Engineer: This site pairs exposed hydrophobic side chains with a scattering of charges and backbone groups. How does a small helical binder cover the greasy part without stranding the polar groups? The target is ribonuclease P protein component 2 from a Candidatus Bathyarchaeota archaeon.

Target sequence: MRDKVRRRYFALKIDSNEKISQKEFMDAVWETILRLYGEYGASKMGLTLINYDADKGLAIIRATHTEIDKFRAAIAFITGMAAKPAAVRIITVSGTLKALHKKIGIKTH

Starting 63-residue minibinder: MREEEEFSEEELRERLRELIIAIGLFLTKLREIVYGRKIGNRGELNKIIRTFQRFFERFLARR

The two are predicted to dock like this:
């Protein structure tokens, strides 16, 4: 097999009127994934939190390439975190962290 | 042809997963419209999403 396990990096925006901690965010993500896909499905996703900025409501999560649609769908179903109203939007997705940072850093100036 | 009971539960679960993914991808587009373009109502979108979740939980909880 020539292809290795590929990863995708998601830049995410957390929309909430309240500040959401890293733990609250990740708990909500995992809870939703487990609810939708079960333990087996969750184990296949390869999720790793790369970076979290609670002040800006920004997160970077890495997921296994074959699981990106499952992740996108799970994120869309989040309506709250730790009983706080919250939503998560996908800003962009990239195959490398370097490319992701370029997309996030490309702003009109 | 034999009875199709043998694959029905796992096949139904897989098809439900496909449906959940399809609906979730559609909701991603709606969130982009409501939150990104500021069109529509965030509260109404959340109600729709919770309705789907309640529906799916009935099937998932009965495994």

Analyst: The structures and binding effects here may be plausible, but all are computed and none measured. Two binder helices meet the target. Binder I20, I23 and L27 on the first, and I49, Q53 and F56 on the second, surround the target's F77.

Engineer: What happens with Y35R and F56W together?

Analyst: This mutant is expected to bind about as well as the start, which remains the running best. Binder Y35 lies against target D15, A87 and R89. Arginine keeps only R89, putting two positive charges close together, while tryptophan at 56 still touches target F77. Small gains elsewhere may offset the losses.

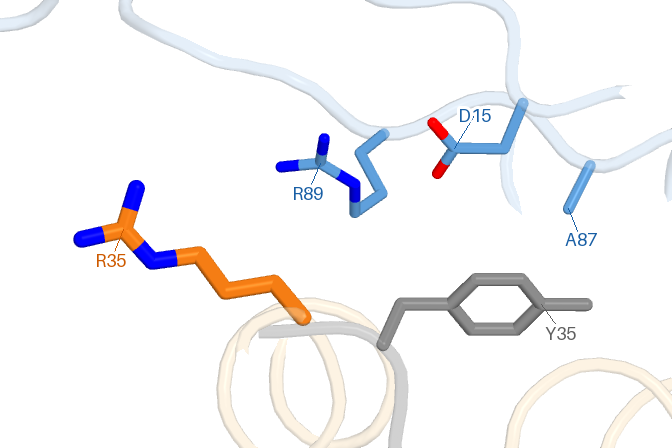
Y35R near target D15, A87 and R89, with the old side chain gray, the new one orange and target residues blue. Each close-up shows one of several predicted models, with close polar atoms joined by dashes; the description keeps to bonds found in a majority of the models.

Engineer: And R31Y with F56Y?

Analyst: A weaker binder is expected. Binder R31 hydrogen-bonds to the backbone of target A76 and I78, which tyrosine may be unable to match. The mutant has no reliable modelled placement, though, and either swap could be responsible.

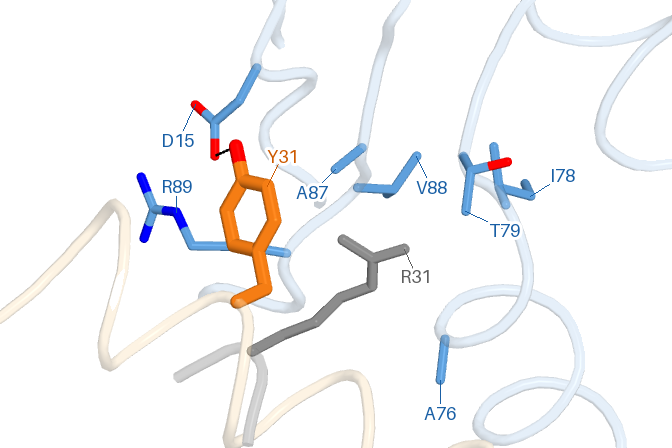
R31Y with target residues including A76, I78 and V88.

Engineer: What about L27I?

Analyst: Predicted binding is essentially unchanged, so leucine stays. Isoleucine keeps the contact with target F77 and adds A76, while binder R17 loses target Y37. Either hydrophobic shape seems to suit this spot.

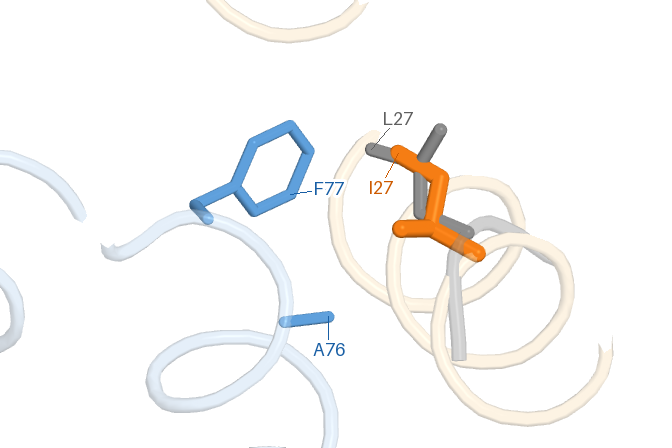
L27I beside target A76 and F77.

Engineer: How does N46L fare?

Analyst: It is expected to be a weaker binder. The asparagine, on the second helix, rests against target T79. A polar amide may suit that threonine better than leucine does, but the mutant's position is too uncertain to tell.

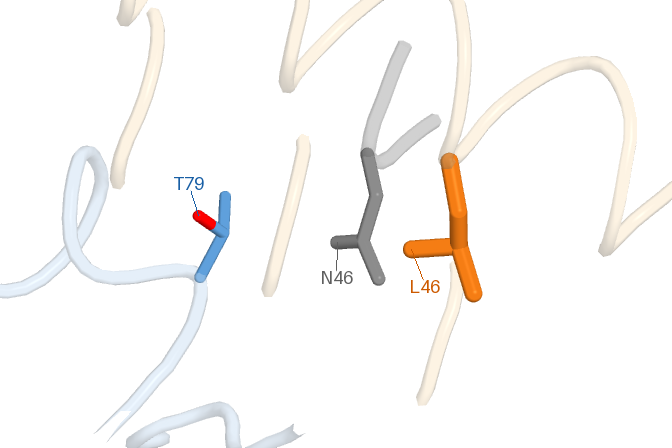
N46L, overlaid on the earlier design's pose, near target T79.

Engineer: Suppose R31Q is combined with N46R?

Analyst: The prediction is a weaker binder than the running best. Glutamine is shorter than binder R31 and uncharged, so it may hold the target backbone less well, while arginine at 46 puts bulk beside target T79. With no dependable structure, their effects cannot be separated.

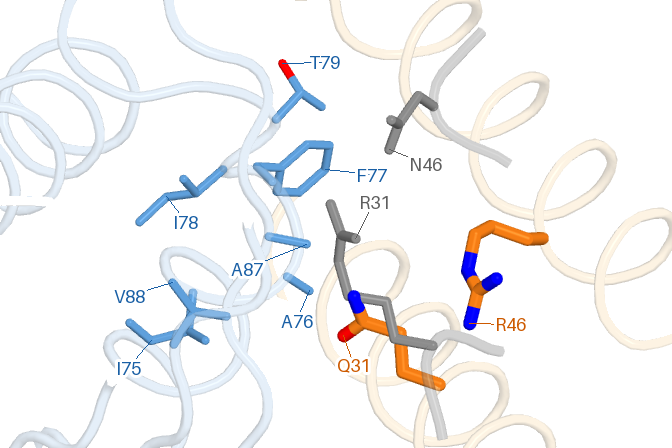
R31Q and N46R with target residues including A76, I78 and T79.

Engineer: What does L27R do?

Analyst: That swap is expected to make a weaker binder. Leucine sits against the ring of target F77, and no clear arrangement emerges for arginine. Since isoleucine is tolerated, the likely problem is bringing a charge into a hydrophobic contact.

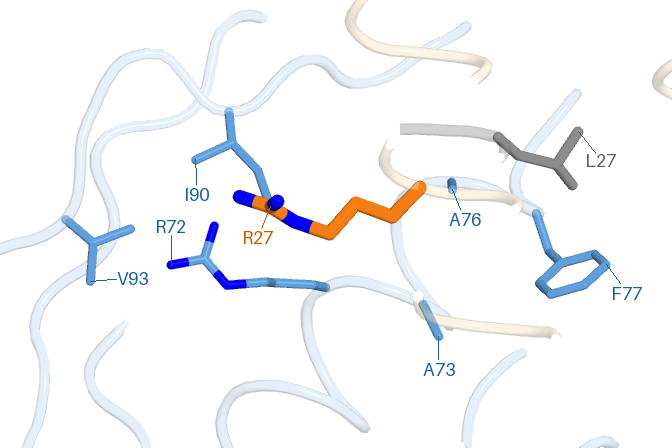
L27R, overlaid on the earlier design's pose, with target residues including R72, A76 and F77.

Engineer: And R31K?

Analyst: This mutant is expected to be a stronger binder and becomes the running best. Where arginine bonds to the backbone of target A76 and I78, lysine bonds to that of I75 and V88, keeping contact with A76 and adding A87. Its compact charged tip plausibly fits better among the backbone carbonyls. Binder E32 also gains a salt bridge to target R89, and binder F52 reaches F77, though contacts with target Y37 and D69 are lost.

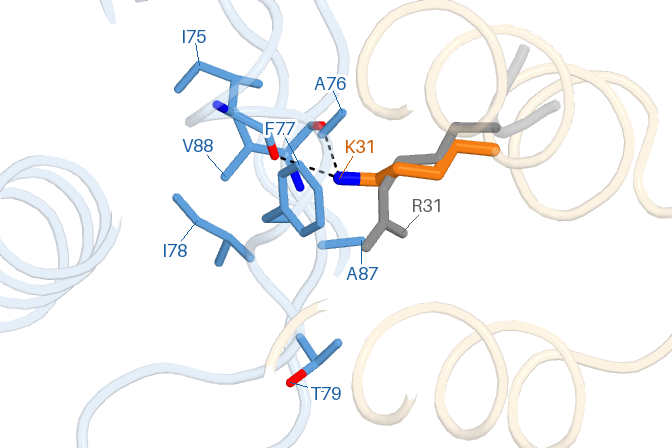
R31K with target residues including I75, A76, I78 and V88.

Engineer: With K31 in place, what about N46K and F56I?

Analyst: Expect a much weaker binder. The swaps alter the contact with target T79 and remove an aromatic ring from beside target F77. Either could matter, and the mutant has no trustworthy pose to settle it.

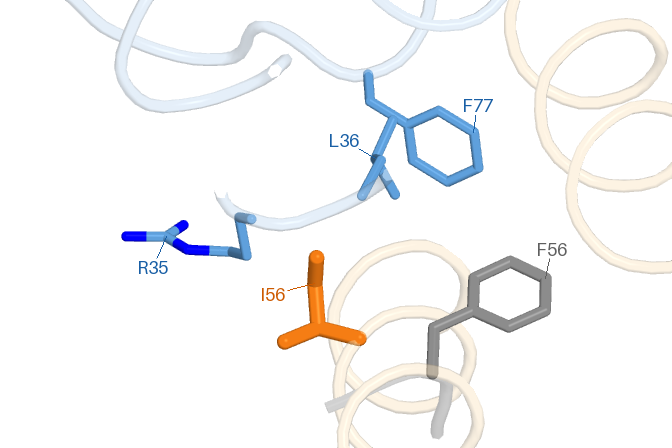
F56I, overlaid on the earlier design's pose, near target R35, L36 and F77.

Engineer: How about K31P?

Analyst: A far weaker binder is expected, with no convincing placement. Proline cannot supply lysine's hydrogen bonds to target I75 and V88. It also lacks a backbone NH and so probably disturbs the binder's first helix.

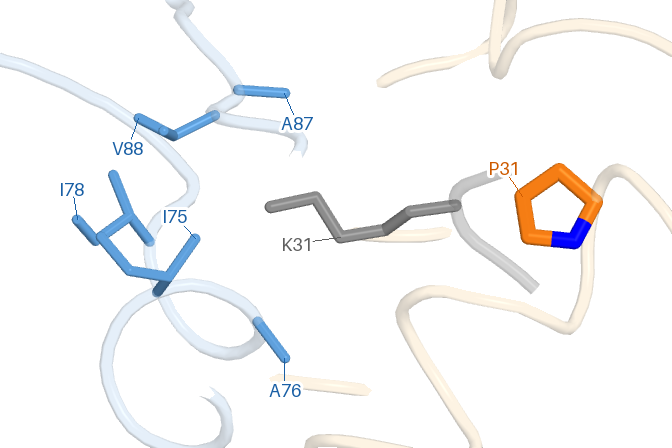
K31P, overlaid on the earlier design's pose, with target residues including I75, A76 and V88.

Engineer: What comes of Y35N?

Analyst: It is expected to be a much weaker binder. In the running best, the tyrosine covers target D15 and A87. The new contacts are uncertain, but asparagine may simply be too short. That would fit with long arginine being tolerated here, albeit alongside another swap.

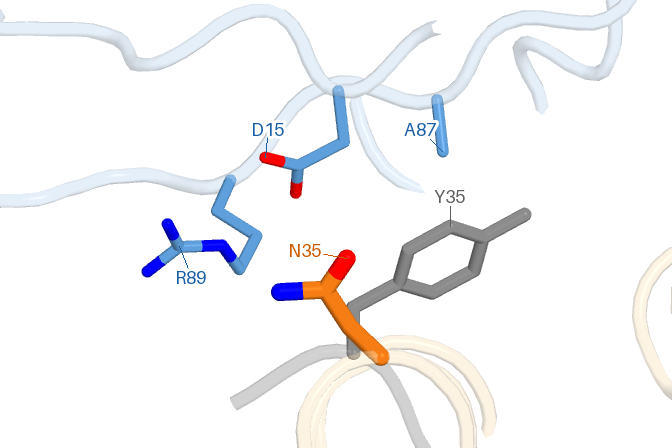
Y35N near target D15, A87 and R89.

Engineer: And T28E?

Analyst: We expect a stronger binder, and it takes over as the running best. Threonine only grazes target R72 and A76, whereas glutamate lies along R72 and forms a salt bridge with it. The added reach and opposite charge probably explain the gain. Binder L25 also meets R72, while K31 loses target A87.

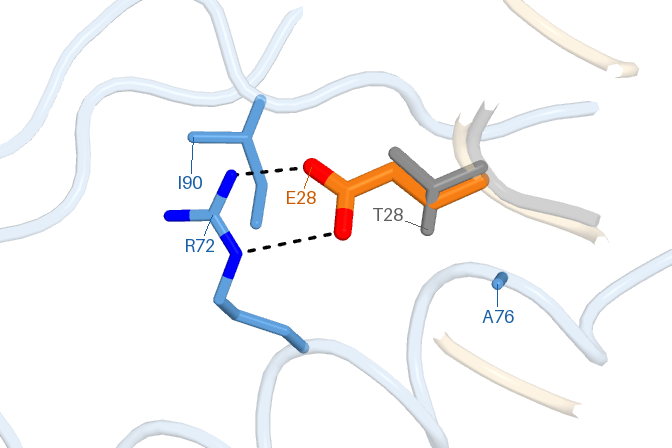
T28E with target R72, A76 and I90.

Engineer: What about the neighbouring swap, K29E?

Analyst: The mutant is expected to be a far weaker binder, and its placement is unresolved. Binder K29 has no lasting contact with the target, so the contacts don't explain this result.

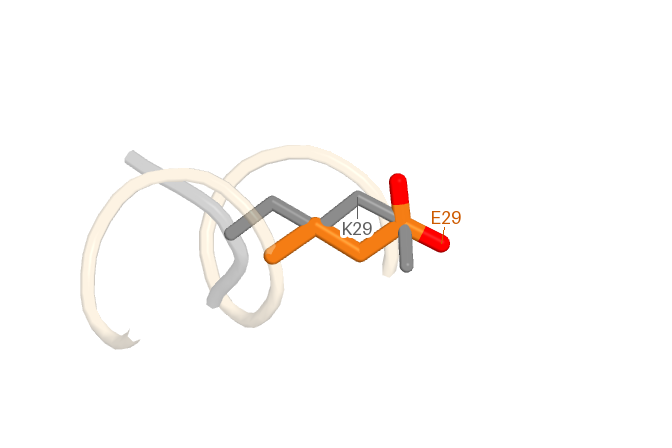
K29E, with no target residue close enough to be drawn.

Engineer: How do Y35T and E57Q do together?

Analyst: Together they give what should be a much weaker binder, with no reliable predicted pose. Threonine lacks the ring that covers target D15, A87 and R89, and glutamine lacks the charge for binder E57's salt bridge to target R35. Neither can be singled out.

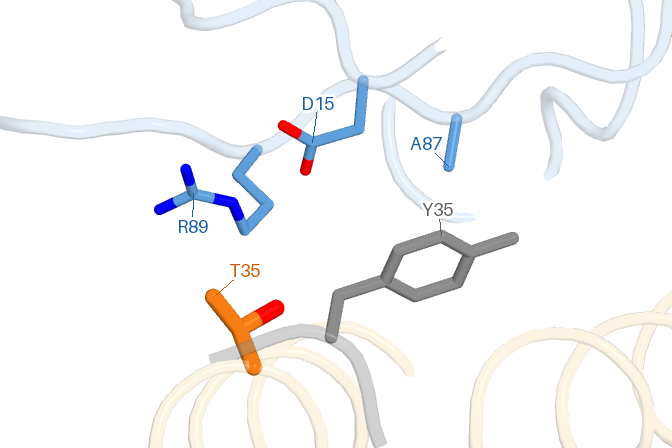
Y35T beside target D15, A87 and R89.

Engineer: And L25F with I49L?

Analyst: A much weaker binder is the expectation. Binder L25 touches target D69 and R72, and I49 lies against target F77 and T79. Both swaps stay hydrophobic, so size or shape may be at fault, but no dependable structure shows where.

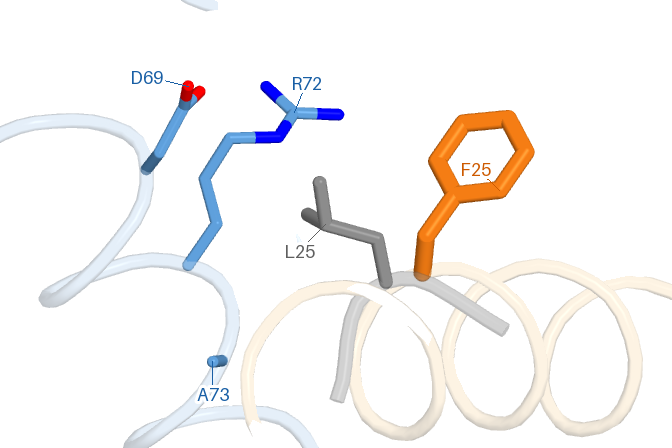
L25F near target D69, R72 and A73.

Engineer: What happens with I20L and Q53R?

Analyst: The pair is expected to make a stronger binder and is carried forward as the running best. Binder I20 touches only target L36, while leucine reaches L36, Y37 and F77. Arginine at 53 keeps glutamine's contact and backbone hydrogen bond with F77, and adds both kinds of interaction with target T32, despite approaching the positive target R35. Fuller packing and the extra bond may both help, but neither swap is tested alone.

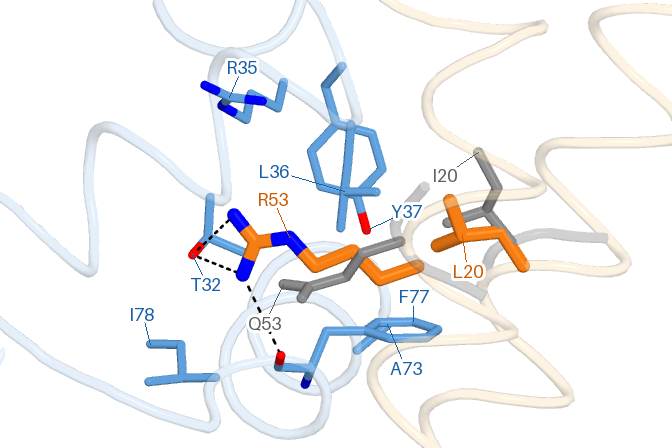
Q53R and I20L with target residues including T32, R35, L36, Y37 and F77.

Engineer: What does R17I do?

Analyst: It is expected to be neither a stronger nor a weaker binder, so R17 stays. The arginine has no consistent target contact in this design. Isoleucine picks up target K70, but binder L25 loses target R72, perhaps an even trade.

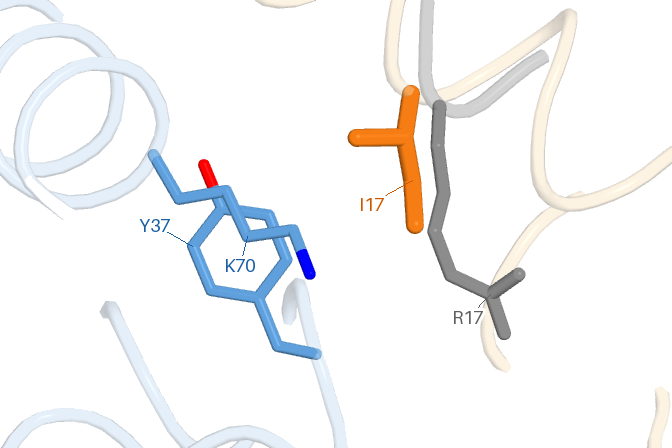
R17I near target Y37 and K70.

Engineer: And L27I on the present running best?

Analyst: Again, little change in binding is expected, and leucine is retained. As before, isoleucine touches target A76 as well as F77, so an extra contact need not mean a predicted gain.

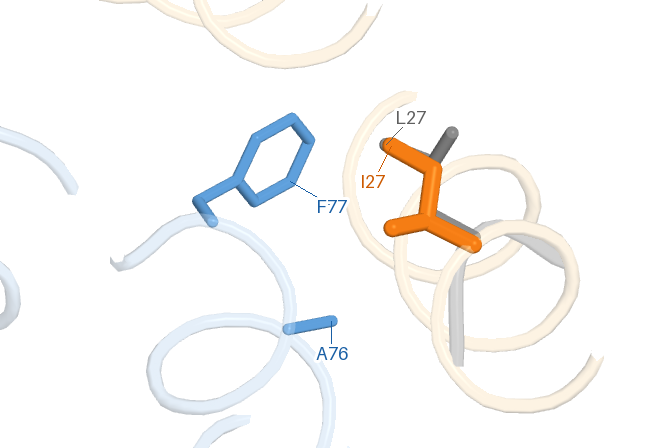
L27I with target A76 and F77.

Engineer: Which design comes out best overall?

Analyst: The one carrying I20L, T28E, R31K and Q53R. It is expected to be a much stronger binder than the start, and its interface is predicted with confidence.

Final sequence: MREEEEFSEEELRERLRELLIAIGLFLEKLKEIVYGRKIGNRGELNKIIRTFRRFFERFLARR

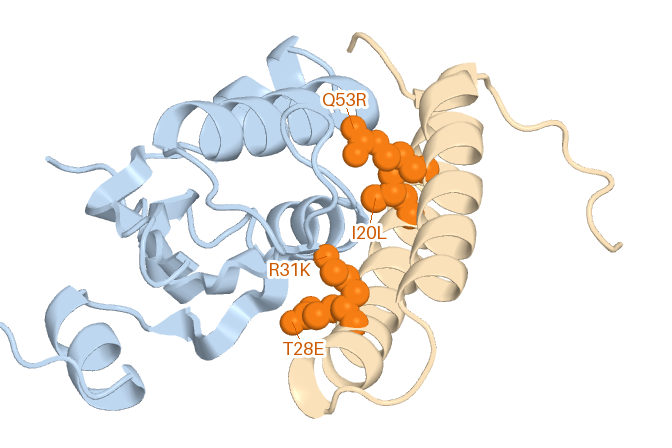
The whole final complex, with the target pale blue, the binder pale orange and side chains that differ from the start as orange spheres.

Engineer: So what does this target want from a binder?

Analyst: The predictions favor hydrophobic cover for target F77, supplied by binder L20, I49, F56 and leucine or isoleucine at 27, with R53 alongside bonding to target T32. They favor lysine at binder position 31, which in the final model bonds to the backbone of target I75, A76, I78 and V88. Around that core, binder glutamates 28, 32 and 57 pair with target R72, R89 and R35 respectively. A large side chain such as tyrosine suits binder position 35, and asparagine is preferred to leucine at 46, beside target T79.

The swaps to avoid, on these predictions, are arginine at binder position 27, proline at 31, a short side chain at 35 and glutamate at 29, even though that position makes no steady contact with the target.